Reading the interface between a nanobody and photosystem reaction center subunit H

The target, photosystem reaction center subunit H from Sphingomonas oleivorans: MPTDAPSAPPPSAPSHATKPTSRLVASDRVEGAAVYARDGHKLGTVRSFIIDRISGQIVFVVMSVGGFLGLGQKYHPLPWDMLAYDEFKDGYVINFDLDMLHGSPSYRPDDAPEFDEAYGQRIATYYMPSRKADY

The starting nanobody: QVQLQESGGGLVQPGGSLRLSCAASGSISNIYRMGWYRQTPGNQRELVATIYSNGYTDYADSLKGRFTISRENAENTVYLQMNSLKPEDTAIYYCKYVEFVRGGGLEDYWGQGTQVTVSS

Predicted structure:
Amino acid sequence: MPTDAPSAPPPSAPSHATKPTSRLVASDRVEGAAVYARDGHKLGTVRSFIIDRISGQIVFVVMSVGGFLGLGQKYHPLPWDMLAYDEFKDGYVINFDLDMLHGSPSYRPDDAPEFDEAYGQRIATYYMPSRKADY
Amino acid sequence: QVQLQESGGGLVQPGGSLRLSCAASGSISNIYRMGWYRQTPGNQRELVATIYSNGYTDYADSLKGRFTISRENAENTVYLQMNSLKPEDTAIYYCKYVEFVRGGGLEDYWGQGTQVTVSS
Repeated sequence: MPTDAPSAPPPSAPSHATKPTSRLVASDRVEGAAVYARDGHKLGTVRSFIIDRISGQIVFVVMSVGGFLGLGQKYHPLPWDMLAYDEFKDGYVINFDLDMLHGSPSYRPDDAPEFDEAYGQRIATYYMPSRKADY
Repeated sequence: QVQLQESGGGLVQPGGSLRLSCAASGSISNIYRMGWYRQTPGNQRELVATIYSNGYTDYADSLKGRFTISRENAENTVYLQMNSLKPEDTAIYYCKYVEFVRGGGLEDYWGQGTQVTVSS
């Protein structure tokens, strides 16, 4: 591979937070956003995204649940389409029962799994019944 | 297509009470929350109260204790009981339903509004 790959495009003007639209949102508006249960109680926050490199689609969103002063925190990967943005709360609400979240695959921040195809399939399979009920 | 219709507005003396109701026509399959908003001329709509699908409620801080939101379980009807009304409560009151939609996201439905006038 040549070591002189074309330089990156010139940097554009400094990024400013873009206003969200009904179809588009900047990722920095989603990371750190609150996540709520269907009853309006806060469950945690969005930590990061898992993106399919080939399609560019967001496949999973990792939410941080629990923790007090950084203790007891769990990360829960969720299918992106199971979250709905609520403008009133300025955050996201899960579109499934809280018991489903509690039983879902999760991990501690210091014990993260490899995000490979098998792990992604495990998450997708877990949530499949709830997604069928929505369809 | 879901349509919402408010009722129960009108003219009332200070200290009086009114009960607003909001009925939905059409099918709403997966309600996330319902609420009441109000608007005075020249201002944006402001939240009055919200009720979630499991019955939990939130109120604007200034209205706690005077207004109560409730719902009828079987018919997706939402109510706003307004007590100890003051002239500053004069506004058009709108109901709003929020539904989870297939494929992710939320959809808002607004009523056409009902006038509440509190005058001495």

The site on the target includes a loop bearing Arg38, Asp39 and Gly40, and strand residues Ala84, Asp86 and Val93. Around these lie Phe88, Lys89 and Asn95 in loops, and Asp81 and Met82 in a helix. Numbering is sequential along each chain and follows no antibody scheme.

Nothing here is measured: all structures and binding effects are computational predictions. Each mutant is made from the baseline, the best nanobody so far, and compared with it.

Gain, loss or no change from I31E/Y32H/Y52Q/G105I?

Prediction: A large loss. In the baseline, CDR1 Tyr32 lies against target Arg38, Asp86 and Val93 and hydrogen bonds to Asp86, while CDR2 Tyr52 rests on target Asp39 and Gly40. Binder Ile31 and Gly105 only graze the surface. The mutant cannot be placed reliably. Shortening Tyr32 to histidine may cost its hydrogen bond, but any of the mutations could be responsible.

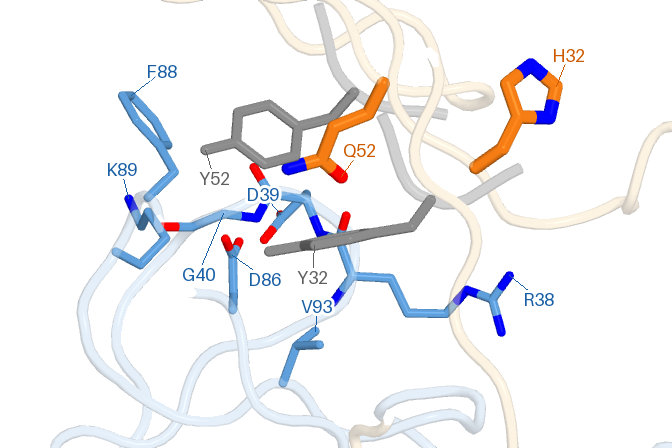
Y32H and Y52Q on the baseline pose near target Arg38, Asp39 and Asp86, with old side chains gray, new ones orange and target residues blue. Only one of the repeated predictions is pictured each time, with dashes for its possible hydrogen bonds; the discussion ignores those that don't recur across predictions.

Any binding penalty from N54S?

Prediction: None, and no bonus either. The pose shifts, but serine at this CDR2 position touches target Asp39 as asparagine does. Either small polar side chain seems adequate. The baseline stays.

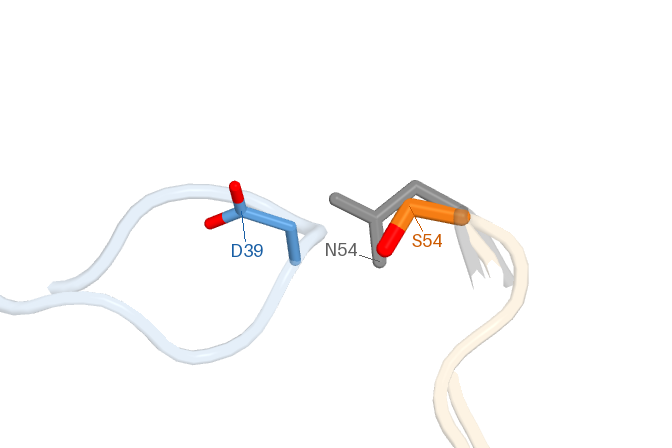
N54S beside target Asp39.

Does S29R/I31W/Y52E/N54S hold onto the target as well as the baseline?

Prediction: Yes, and even better. In CDR1, Ser29 has no lasting contact and Ile31 only brushes target Arg38, whereas Arg29 and Trp31 both form backbone hydrogen bonds with it. In CDR2, Glu52 trades tyrosine's packing on target Asp39 and Gly40 for a salt bridge to target Lys89, despite the like charge of nearby Asp86. Binder Ser54 stays on target Asp39.

As the pose shifts, binder Ser53 gains a hydrogen bond to the backbone of target Arg38. Binder Asn30 and Tyr32 lose touch with that arginine, and Tyr56 leaves target His41. The new polar pairings plausibly outweigh these losses, though no single mutation can take the credit. This mutant becomes the baseline.

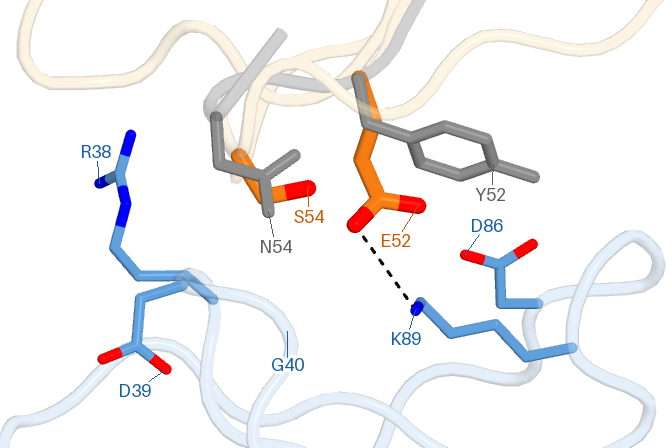
Y52E and N54S near target Asp39, Asp86 and Lys89.

Is L106G worse at binding the target than the baseline?

Prediction: Yes, much worse. CDR3 Leu106 packs against target Ala84, and with glycine there no dependable pose emerges. Removing the side chain probably uncovers a nonpolar contact and may loosen the loop.

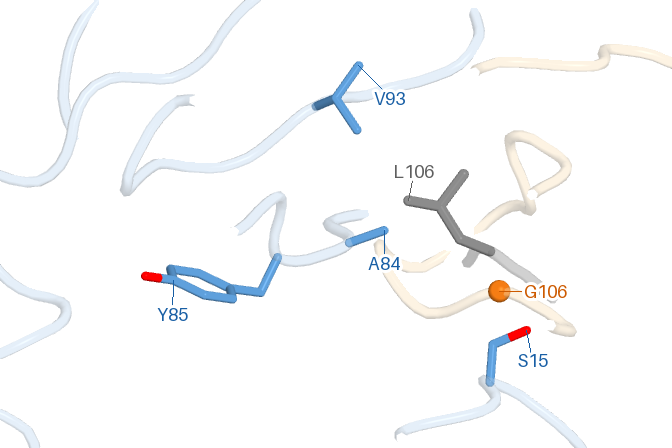
L106G on the baseline pose near target Ala84, Tyr85 and Val93.

Statement: S53A would impair recognition of the target. True?

Prediction: Not true; recognition stays about steady. CDR2 Ser53 hydrogen bonds to the backbone of target Arg38, while alanine simply leans on that residue. In the shifted pose, binder Ile28 gains a backbone hydrogen bond with Arg38, which may compensate. The baseline keeps serine.

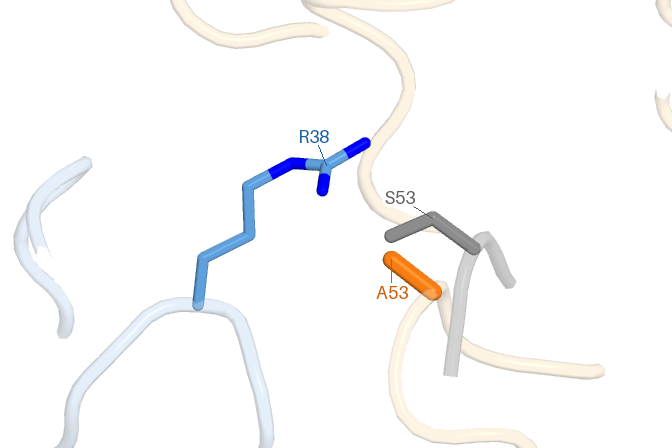
S53A beside target Arg38.

Gain, loss or no change from R33K?

Prediction: A large loss. CDR1 Arg33 forms a salt bridge with target Asp86 and lies against target Phe88. Lysine keeps the charge, yet the mutant has no convincing pose. Arginine's longer reach and flat guanidinium group probably suit both the carboxylate and the ring in a way lysine cannot match.

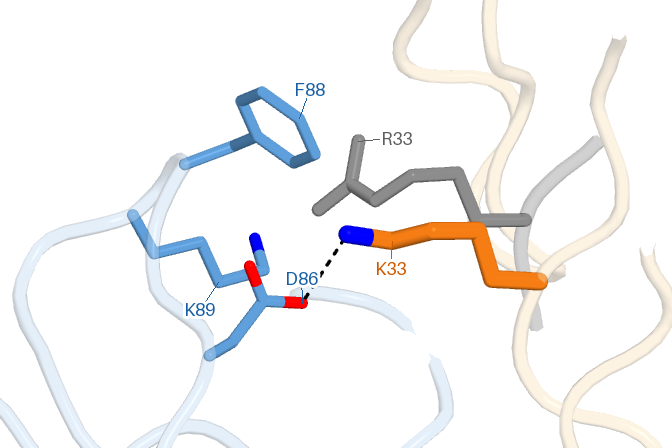
R33K near target Asp86, Phe88 and Lys89.

Any binding penalty from F100N?

Prediction: Yes, a heavy one. CDR3 Phe100 nestles among target Arg38, Val93, Ile94 and Asn95. With asparagine, the nanobody finds no reliable fit. A small polar amide is likely a poor substitute for a broad ring covering this partly nonpolar patch.

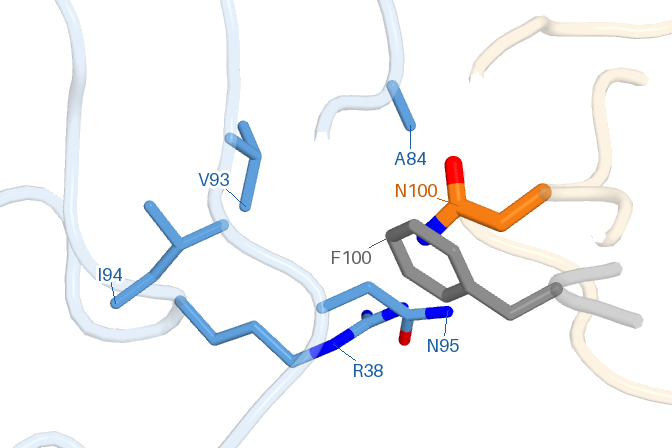
F100N among target Arg38, Ala84, Val93, Ile94 and Asn95.

Does W31I/E52Y/D58A/D108S hold onto the target as well as the baseline?

Prediction: No, it holds on far less well. In the baseline, binder Trp31 makes a backbone hydrogen bond with target Arg38, and Glu52 pairs with target Lys89. Binder Asp58 skims target Phe88, and Asp108 has no regular partner. No trustworthy pose remains. Tyrosine cannot keep the salt bridge, but the starting design also has Ile31 and Tyr52, so the cause may lie in the combination or in the lost aspartates.

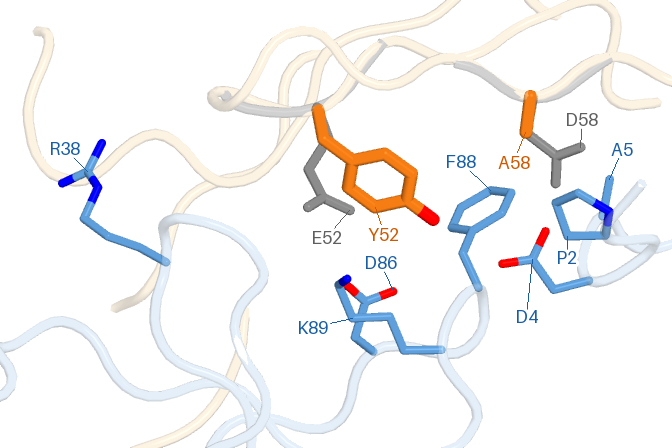
E52Y and D58A on the baseline pose near target Asp86, Phe88 and Lys89.

Is E107G worse at binding the target than the baseline?

Prediction: No, it is roughly equivalent. Neither glutamate nor glycine at this CDR3 position keeps up a contact with the target. The pose shifts and binder Arg29 loses its backbone hydrogen bond with target Arg38, apparently at little cost. The mutation is not kept.

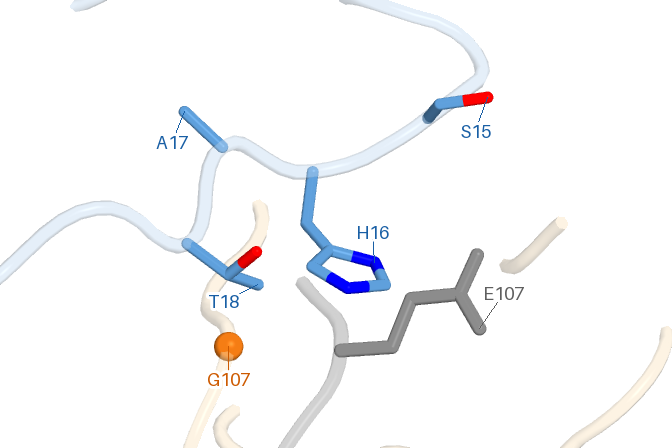
E107G near target Ser15, His16, Ala17 and Thr18.

Statement: L106Y would impair recognition of the target. True?

Prediction: True, and severely. Replacing the leucine that rests on target Ala84 leaves the complex without a credible pose. Since glycine also fares badly, the spot seems to call for a medium-sized nonpolar side chain, and tyrosine may be too long or rigid.

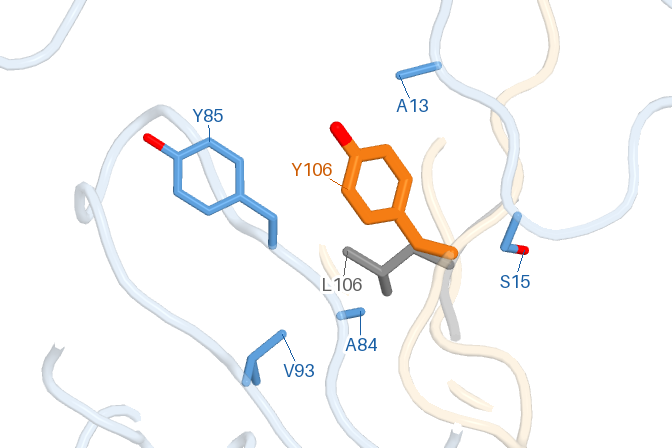
L106Y on the baseline pose near target Ala84, Tyr85 and Val93.

Gain, loss or no change from S53Y?

Prediction: Gain. Serine's hydrogen bond to the backbone of target Arg38 gives way to a ring packed against target Arg38 and Asp39. The pose adjusts, and binder Tyr32 returns to Arg38. Alanine's neutral result suggests that the serine bond is dispensable and that tyrosine helps by covering more surface. Tyr53 joins the baseline.

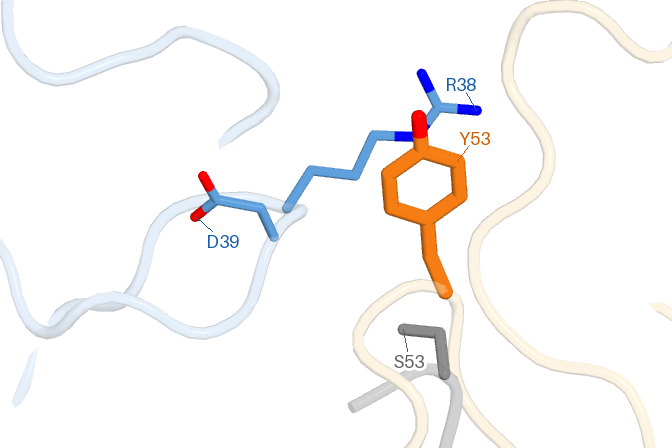
S53Y beside target Arg38 and Asp39.

Any binding penalty from G104L?

Prediction: None; it's a bonus. CDR3 Gly104 just skirts target Asp81 and Met82, and leucine has no persistent contact at all, so the effect appears indirect. In the new pose, binder Tyr53 hydrogen bonds to target Arg38, Phe100 reaches target Ala84, and Arg102 packs on target Asp81. Meanwhile, binder Leu47 and Asp58 leave target Phe88, and Gly103 loses its backbone bond to target Arg131. Replacing a flexible glycine may steer the loop into a better shape. Leu104 is carried forward.

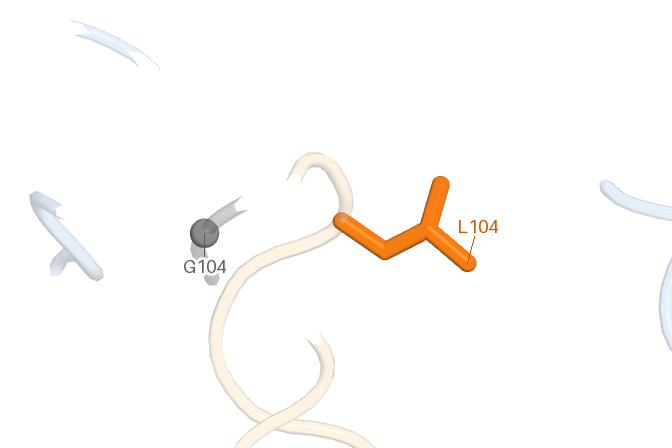
G104L, with no target residue close enough to draw.

Does I28N hold onto the target as well as the baseline?

Prediction: Yes, about as well. CDR1 Ile28 makes a backbone hydrogen bond with target Arg38, while asparagine settles on no partner. Binder Tyr53 also loses its hydrogen bond to Arg38 as the pose moves. Neither bond appears essential, and the baseline stands.

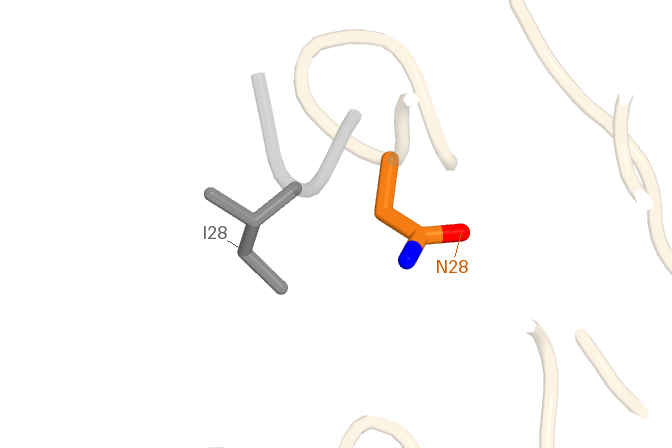
I28N, with no target residue close enough to draw.

Is I28Y/R33G/Y53S/R102Y worse at binding the target than the baseline?

Prediction: Yes, far worse. In the baseline, binder Ile28 and Tyr53 engage target Arg38, and Arg33 grips target Asp86 and Phe88. CDR3 Arg102 forms a salt bridge with target Asp81, packs on Met82 and hydrogen bonds to the backbone of Tyr127. The mutant yields no reliable pose. The R33K and S53Y results make positions 33 and 53 suspects, but the role of Arg102 is not isolated.

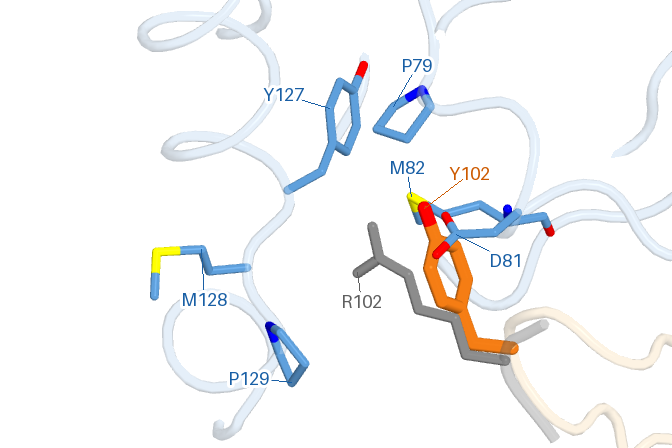
R102Y on the baseline pose near target Asp81, Met82 and Tyr127.

Statement: R29S would impair recognition of the target. True?

Prediction: Not true; recognition stays about level. CDR1 Arg29 makes backbone hydrogen bonds with target Arg38 and Asn95, and serine retains the one with Arg38. Binder Tyr53 loses its hydrogen bond to Arg38 in the shifted pose. The long charged side chain seems to add little here, and the baseline is unchanged.

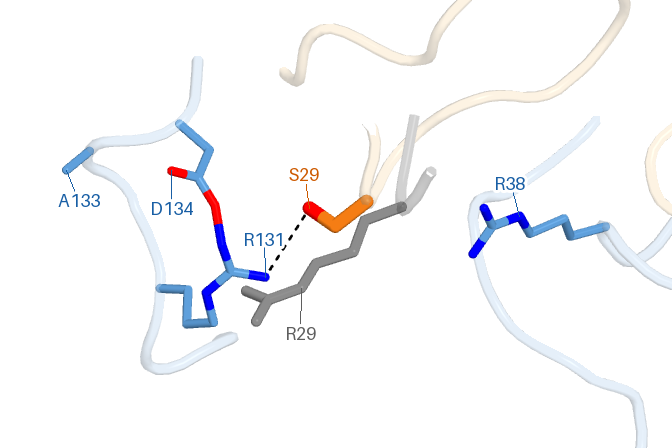
R29S near target Arg38, Arg131, Ala133 and Asp134.

The best design overall carries S29R/I31W/Y52E/S53Y/N54S/G104L and is predicted to bind far better than the starting nanobody, with a confidently modelled interface.

Its sequence: QVQLQESGGGLVQPGGSLRLSCAASGSIRNWYRMGWYRQTPGNQRELVATIEYSGYTDYADSLKGRFTISRENAENTVYLQMNSLKPEDTAIYYCKYVEFVRGLGLEDYWGQGTQVTVSS

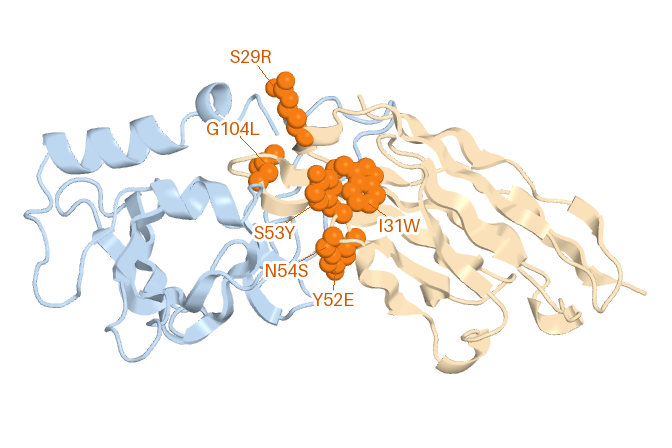
The final complex, with the target pale blue, the nanobody pale orange and the side chains that differ from the start as orange spheres.

For this target, the predictions favor arginine at binder position 33 against target Asp86 and Phe88, phenylalanine at 100 over the patch around target Val93, and leucine at 106 on target Ala84. They also favor tyrosine at 53 against target Arg38, and leucine over glycine at 104, probably for loop shape. Binder Tyr32 on target Asp86, Glu52 on Lys89, Arg102 on Asp81 and the Trp31 backbone bond with Arg38 are worth preserving, though none is tested alone.

Binder positions 28, 29, 54 and 107 tolerate the substitutions tried singly. The predictions argue against lysine at 33, a small polar residue at 100, and either removing the side chain at 106 or enlarging it to tyrosine.